The binder, an antibody Fv, covers a largely helical, acidic surface with a hydrophobic patch at its center. This surface belongs to the target, an acyl carrier protein from Candidatus Staskawiczbacteria. Every structure and outcome described here is computed, and none has been measured.

Target sequence: MAADSIQERVIAKICEYFGKEREEVTPETRFREDVLADSLDTVEIIMELEEEFGINLSDDVVEKIRTVGQAAEQVAIAVAIASKKTE

Starting design: VH: QVQLQQSGPGLVKPSQTLSLTCGISGDSISSKFILWNWLRQSPSRGLEWLGRTNYIYGWMNDYAVSMKSRITINPDTSRNQFSLQLNSVTPEDTAVYYCARIIFGRGGSRQRYFDVWGRGTLVTVSS VL: QSVLTQPPSASGTPGQRVTISCSGSSSISDRDGINWYQQVPGKPPKLLIYYNDERPSGVSDRFSGSKSGTSASLAISGLQSEDEADYYCEARDRSLKAEVFGGGTKLTVL

Folding the sequences together gives this model.
Amino acid sequence: MAADSIQERVIAKICEYFGKEREEVTPETRFREDVLADSLDTVEIIMELEEEFGINLSDDVVEKIRTVGQAAEQVAIAVAIASKKTE
Amino acid sequence: QVQLQQSGPGLVKPSQTLSLTCGISGDSISSKFILWNWLRQSPSRGLEWLGRTNYIYGWMNDYAVSMKSRITINPDTSRNQFSLQLNSVTPEDTAVYYCARIIFGRGGSRQRYFDVWGRGTLVTVSS
Amino acid sequence: QSVLTQPPSASGTPGQRVTISCSGSSSISDRDGINWYQQVPGKPPKLLIYYNDERPSGVSDRFSGSKSGTSASLAISGLQSEDEADYYCEARDRSLKAEVFGGGTKLTVL
């Protein structure tokens, strides 16, 4: 695992996807209301996070994500689960 | 194999509402990460994307900016279909209307594309 | 004018190689792919190429695609009479948050 925190890597991915400066995105940033993600953006971001971290985010988990911080939290949980399966 | 079956009237009078339905077989309208779209094609405007419905954060709709004041797309889970309603039509709305599914590519590609299309429905807007 | 610009027509003779161009505006990012669809008269479009150069199962390897910057190209080698159709490029326009299509290219096989 890289030395970077999972939250910082998720924020970096969001900044890259939406063309935002790092200062514009915080854990409280909302996908729909603040960066104006549409349905296609939402699917692409989830898929990019899954690929970046080698994880699978279930439909129930995705349905609950509203903010960047919530996405980072769910990514962290999924990474922990995936690490146990490979050990 | 996924198939899309369109139905609806082919003639609509100006100022009335255009209404079409797309039935889905071989897939569920509520499948996650599947986008269900309406498009149209005319000689003057070519191929235009109109909008979509999908189940991601619950039901979500995205509409083309040019259409958003007149368009409604509704899912119907009990019948596994989705509808198009376009209000206040004019002769410029005459077109072949298509429903189509967007899926996302596999492997190293995250590209989306329209993989399955309905046969098309010619809708003529005329007195 | 369309965000994606295609020549209105192209032609070739059987056995030749033909290319169809698709030029995008700056709102089509380098990371977004260009898709290509074939439309035979009276039928819906059919996917030929996705994400610039990926060929779905069942599509002949005579069809190939490429992209450089905001410009893309579809190539058809070993041209056959059944390749006579309209060809559309398609991409996402992120500023419009919409799927956009080129104006189409009518390919005639002479």

Numbering runs sequentially along each chain rather than following an antibody scheme. Binder residues are marked VH or VL, and unmarked residues are the target's.

## Round 1: VH Phe104Ile/VL Arg92Lys

VH Phe104, in CDR-H3, rests against Leu40, Val43 and Met47, while VL Arg92, in CDR-L3, touches Leu40 and forms salt bridges with Asp38 and Asp41. With both mutated, predicted affinity is lower. The replacements keep the same partners, although VH Arg110 leaves Met47. Isoleucine may cover the patch less fully than an aromatic ring, but neither mutation is isolated.

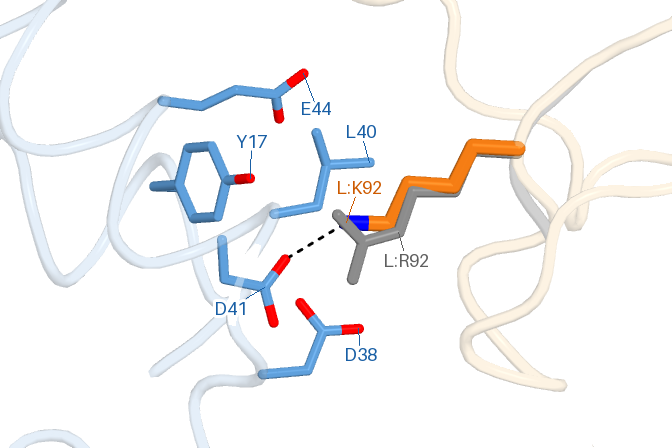
VL Arg92Lys near Asp38, Leu40 and Asp41, with the old side chain gray, the new one orange and target residues blue. These views use one predicted model apiece and draw its polar contacts as dashes; a bond that most other predictions lack is treated as absent in the text.

## Round 2: VH Arg110Gln/VL Arg92Lys

The same VL mutation now accompanies a change at VH Arg110, a CDR-H3 residue that touches Met47 and pairs with Glu51. The calculation disfavors the combination. VH Gln110 hydrogen-bonds to Glu48 instead, and VL Lys92 trades Asp38 for Tyr17 and Glu44. Removing a positive charge beside an acidic helix may contribute.

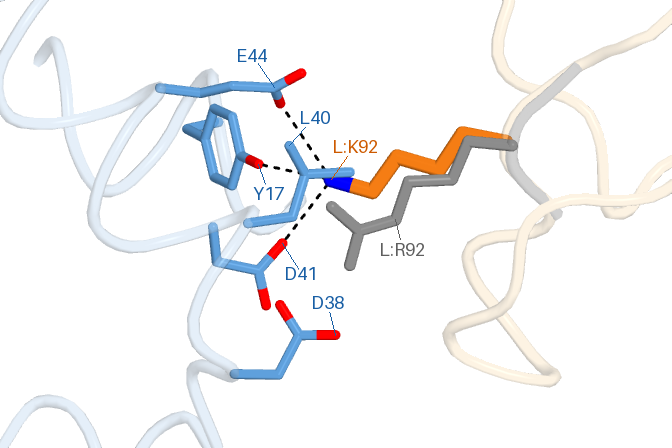
VL Arg92Lys with Tyr17, Asp38, Leu40, Asp41 and Glu44.

## Round 3: VH Arg112Gln/VL Arg92Ser

Both arginines flank Leu40, VH Arg112 from CDR-H3 and VL Arg92 alongside its aspartate partners. The double mutant is a poorer predicted binder. VH Gln112 still meets Leu40, but VL Ser92 only grazes it and makes no salt bridges. Thinner coverage of this leucine is one possible cause.

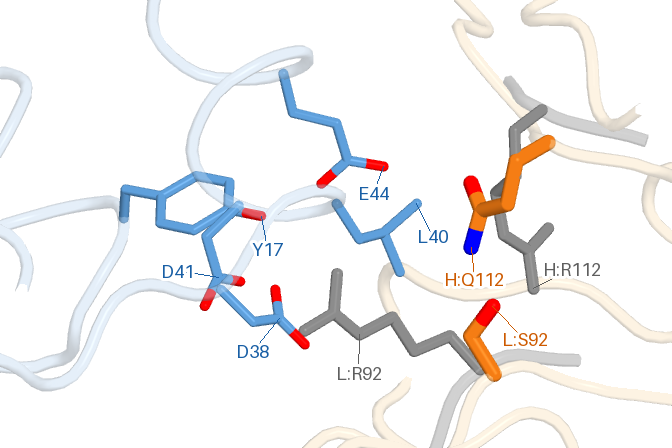
VL Arg92Ser and VH Arg112Gln around Asp38, Leu40 and Asp41.

## Round 4: VL Arg92Lys/Arg94Ile

VL Arg94, near VL Arg92 in CDR-L3, lies against Tyr17, hydrogen-bonds to it and pairs with Asp41 and Glu44. Predicted affinity is much lower after these mutations. VL Ile94 finds no lasting partner, while VL Lys92 reaches Asp38, Asp41 and Glu44 but leaves Leu40. Other pairings with VL Lys92 cost less, which suggests that losing the VL Arg94 network matters.

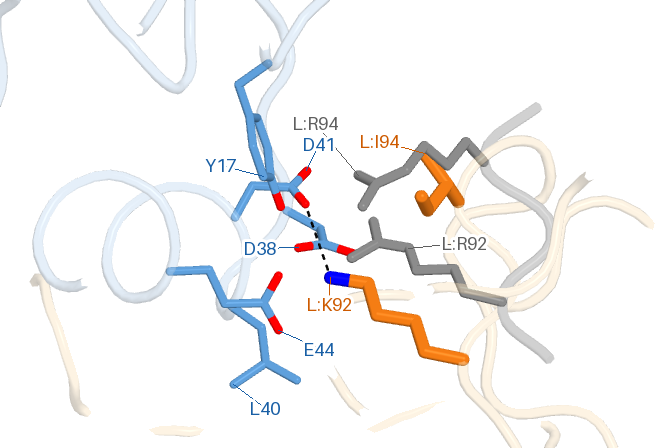
VL Arg92Lys/Arg94Ile beside Tyr17, Asp41 and Glu44.

## Round 5: VH Leu35Asn/Arg110Lys

VH Leu35, in CDR-H1, contacts Leu40, and VH Arg110 spans Met47 and Glu51. This variant is disfavored by the calculation. VH Asn35 merely brushes Ser39 and Leu40, and VH Lys110 holds no stable contact despite its charge. Either the lost hydrophobic contact or the shorter reach of lysine could be responsible.

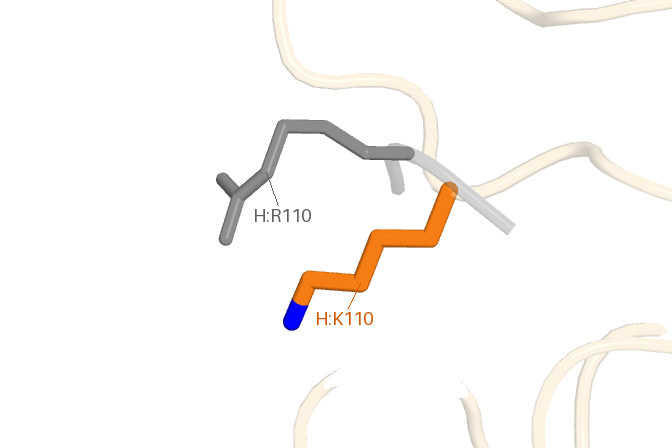
VH Arg110Lys, with the old binder superimposed on the new pose and no target residue near enough to draw.

## Round 6: VH Lys32Arg

VH Lys32, in CDR-H1, leans on Asp59 and forms a salt bridge with Glu63. With arginine here, predicted affinity is higher, and this design becomes the parent sequence. VH Arg32 bridges Glu50 and Asp59 and hydrogen-bonds to the Leu57 backbone. The charge is unchanged, so the gain probably comes from the broad guanidinium group, which can engage several acceptors at once.

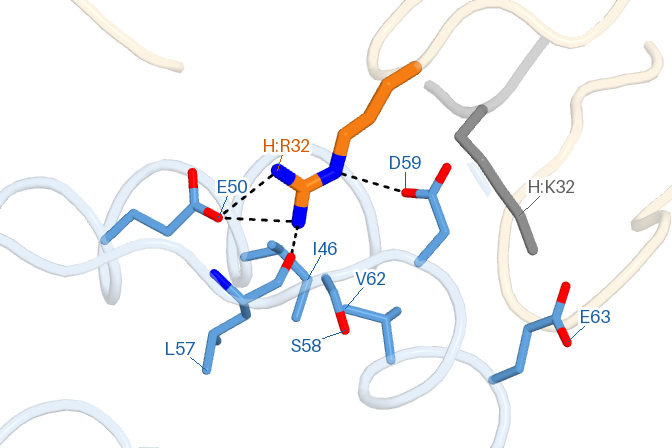
VH Lys32Arg among Glu50, Leu57, Asp59 and Glu63.

## Round 7: VH Arg52Ser/VL Glu99Ile

VH Arg52, in CDR-H2, only skirts Asp38, Ser39 and Leu40, and VL Glu99, in CDR-L3, hardly reaches Leu40. The result is a poorer predicted binder. VL Ile99 settles against Leu40, but VH Ser52 has no steady partner, and VH Ile56, VH Met60 and VH Phe104 each lose some contact. The original residues may support neighboring loops.

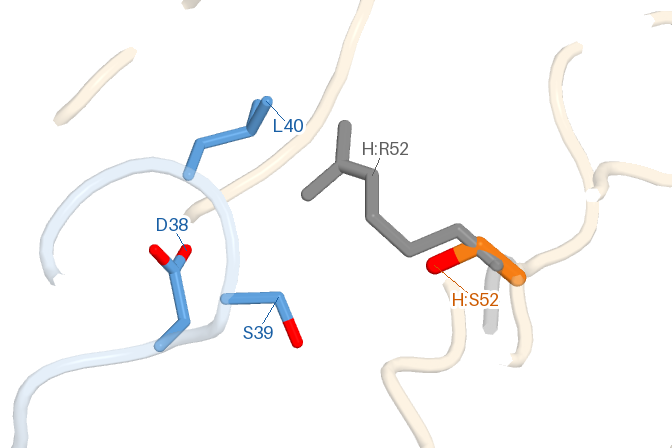
VH Arg52Ser near Asp38, Ser39 and Leu40.

## Round 8: VL Arg92Asn

VL Arg92, still paired with Asp38 and Asp41 and touching Leu40, now changes alone. The calculation favors the mutation, which joins the parent sequence. VL Asn92 keeps only the Leu40 contact. Elsewhere, VH Arg110 gives up a salt bridge with Glu48 and hydrogen-bonds to the Tyr17 backbone, while VL Arg31 bonds to the Glu16 backbone. The arginine's salt bridges may be dispensable because VL Arg94 and VL Lys97 already serve Asp41.

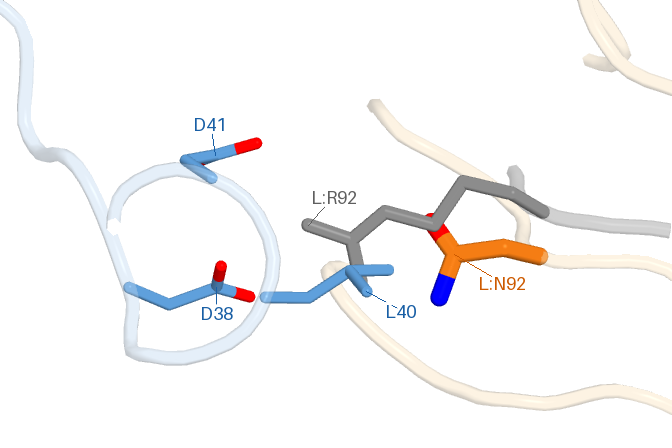
VL Arg92Asn with Asp38, Leu40 and Asp41.

## Round 9: VH Gly108Lys

VH Gly108, in CDR-H3, makes only glancing contact with Met47. Lysine gives a lower predicted affinity. It engages Met47 no better and finds no acidic partner, while VH Tyr57 loses its hydrogen bond to the Ile65 backbone. The local contacts do not explain the result, though the loop may need glycine's flexibility.

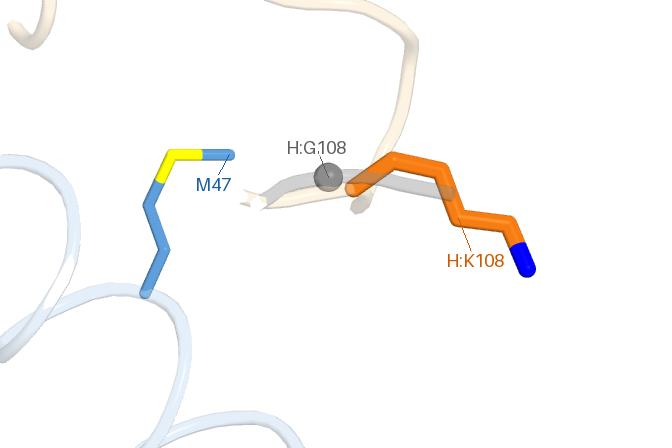
VH Gly108Lys beside Met47.

## Round 10: VH Phe33Tyr/Ser109Ala

VH Phe33, in CDR-H1, covers Val43, Ile46 and Met47. VH Ser109, in CDR-H3, sits against Glu44 and Glu48 and hydrogen-bonds to the latter. The pair is disfavored by the calculation. VH Tyr33 gains a hydrogen bond to Glu50 but loses Ile46, and VH Ala109 stays in place without the bond to Glu48. The new polar contact apparently fails to offset these losses.

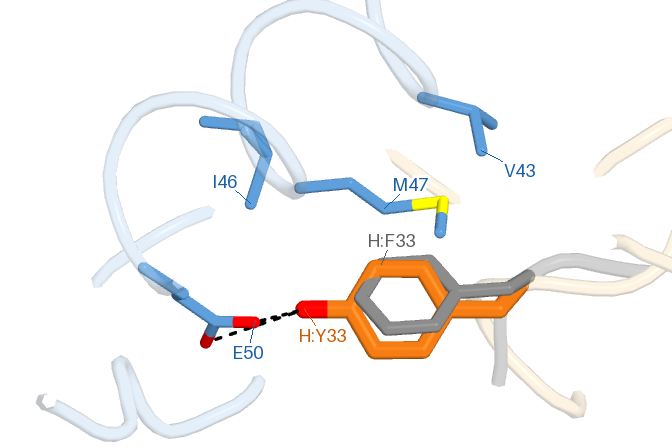
VH Phe33Tyr with Val43, Ile46, Met47 and Glu50.

## Round 11: VH Arg32Lys/VL Lys97Trp

VH Arg32 holds Glu50, Asp59 and the Leu57 backbone. VL Lys97, in CDR-L3, touches Leu36 and Asp38, bonds to the Leu36 backbone and pairs with Asp41. Mutating both yields a much poorer predicted binder. The pose shifts, VH Lys32 returns to Glu63, and VL Trp97 scarcely meets Asp38. Undoing round 6 probably explains part of the loss, and tryptophan cannot replace a salt bridge.

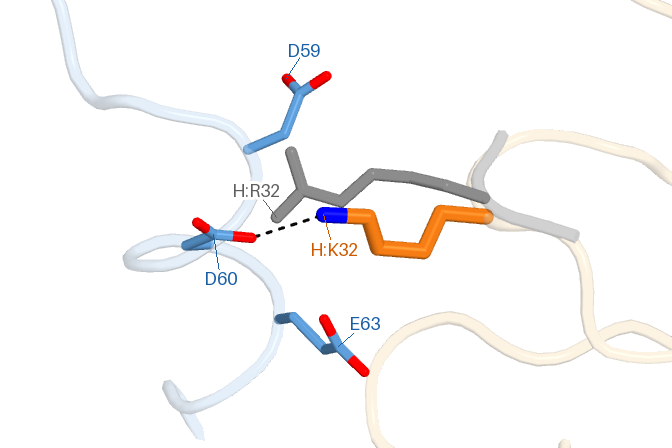
VH Arg32Lys near Asp59, Asp60 and Glu63, with the old binder superimposed on the new pose.

## Round 12: VH Gly58Tyr/VL Arg94Tyr

VH Gly58, in CDR-H2, just reaches Glu63, whereas VL Arg94 engages Tyr17, Asp41 and Glu44. Predicted affinity is lower with the tyrosines. VH Tyr58 lies against Glu63 and Arg66, but VL Tyr94 only brushes Tyr17, and the binder moves, taking VH Arg32 away from Glu50. As in round 4, an uncharged residue at VL 94 seems a poor match for this acidic site.

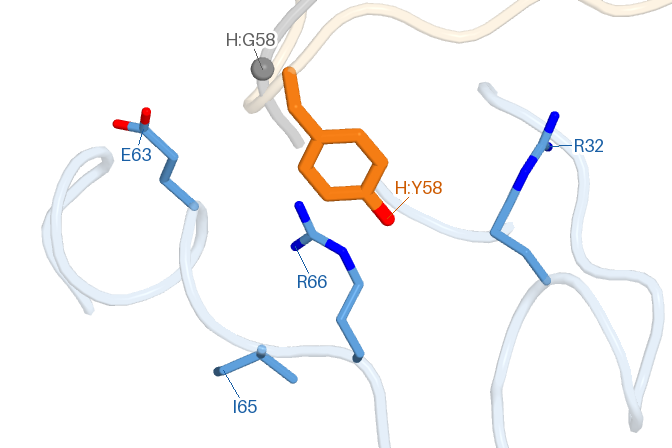
VH Gly58Tyr with Arg32, Glu63, Ile65 and Arg66 of the target.

## Round 13: VH Ser109Lys

VH Ser109 nestles against Glu44 and Glu48, hydrogen-bonding to Glu48. The calculation strongly disfavors lysine here. Despite its complementary charge, VH Lys109 makes no persistent contact. Since both serine and alanine stay against these glutamates, the position probably has room only for a small side chain.

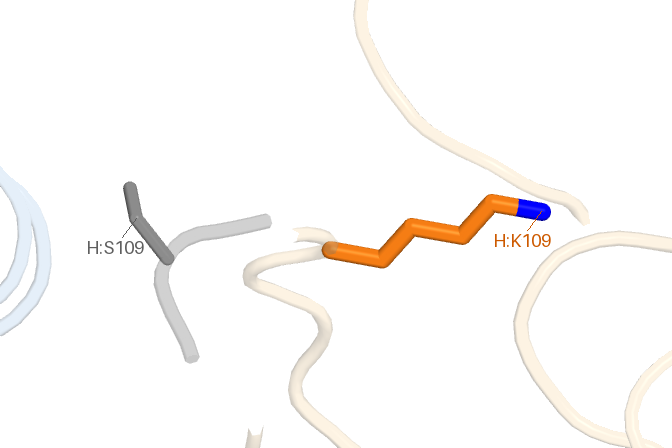
VH Ser109Lys, with the old binder superimposed on the new pose and no target residue close enough to show.

## Round 14: VH Ile56Leu/Tyr57Gly

In CDR-H2, VH Ile56 contacts Thr42 and Val43. VH Tyr57 spreads across the target's Arg32, Thr42, Val62, Ile65 and Arg66 and hydrogen-bonds to the Ile65 backbone. The double mutant is a better predicted binder and becomes the parent sequence. VH Leu56 adds Ile46, the VH Gly57 backbone bonds to Asp59, and VH Tyr55 also meets Asp59, which VH Arg32 releases. The loop may seat more closely without the bulky ring, although the mutations' contributions cannot be separated.

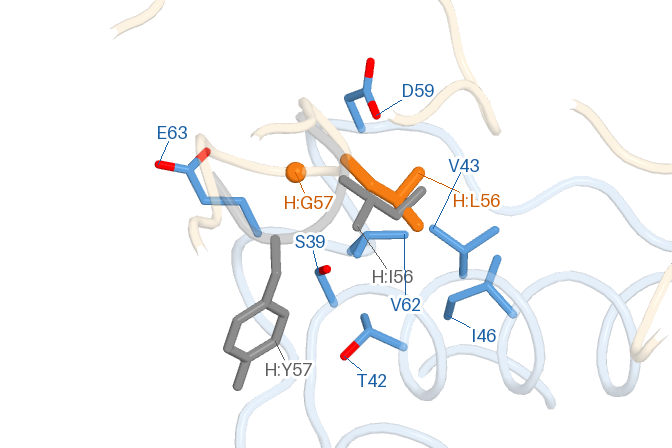
VH Ile56Leu/Tyr57Gly with Thr42, Val43, Ile46 and Asp59.

## Round 15: VH Phe33Lys/Ser109Ala

VH Phe33 still covers Val43, Ile46 and Met47, and VH Ser109 still bonds to Glu48. For this pair, predicted affinity is lower. VH Lys33 keeps Met47 and pairs with Glu50 but abandons Val43 and Ile46, while VH Ala109 gains Met47 and loses the hydrogen bond. Hydrophobic coverage may matter more than reaching Glu50, though the alanine shared with round 10 could explain both results.

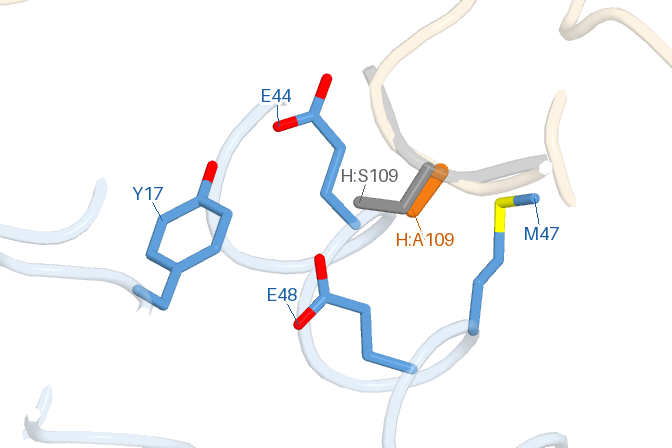
VH Ser109Ala with Tyr17, Glu44, Met47 and Glu48.

## The final design and its target

The best design, from round 14, carries VH Lys32Arg/Ile56Leu/Tyr57Gly and VL Arg92Asn. It is a much better predicted binder than the starting design, with a confidently modelled interface.

Final design: VH: QVQLQQSGPGLVKPSQTLSLTCGISGDSISSRFILWNWLRQSPSRGLEWLGRTNYLGGWMNDYAVSMKSRITINPDTSRNQFSLQLNSVTPEDTAVYYCARIIFGRGGSRQRYFDVWGRGTLVTVSS VL: QSVLTQPPSASGTPGQRVTISCSGSSSISDRDGINWYQQVPGKPPKLLIYYNDERPSGVSDRFSGSKSGTSASLAISGLQSEDEADYYCEANDRSLKAEVFGGGTKLTVL

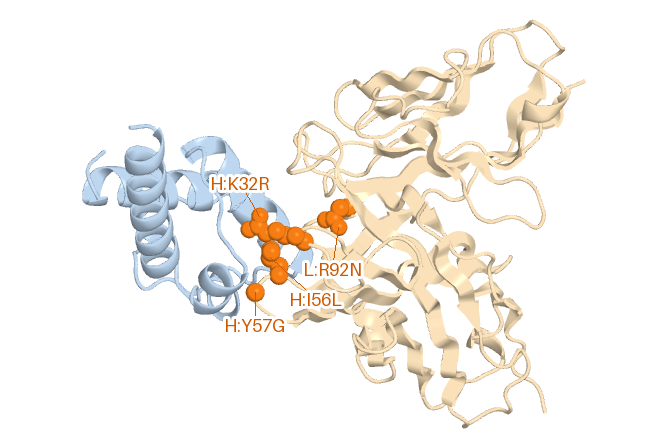
The final complex, with the target pale blue, the binder pale orange and side chains that differ from the start as orange spheres.

The predictions favor covering Leu40, Val43, Ile46 and Met47 with hydrophobic side chains: phenylalanine at VH 33 and VH 104, and leucine at VH 35 and VH 56. Around this patch they favor well-placed positive charges, with VH Arg32 at Glu50, VL Arg94 at Asp41 and Glu44, and VL Lys97 at Asp41, while VH Arg110 lies against Tyr17. Compact residues suit other positions: asparagine at VL 92, serine at VH 109, glycine at VH 108, and glycine at VH 57 alongside VH Leu56. Many of these preferences rest on paired mutations and remain tentative.

The predictions argue against making the hydrophobic contacts polar, stripping the charge from VL 94 or VL 97, and adding lysine at VH 108 or VH 109 simply because the target is acidic.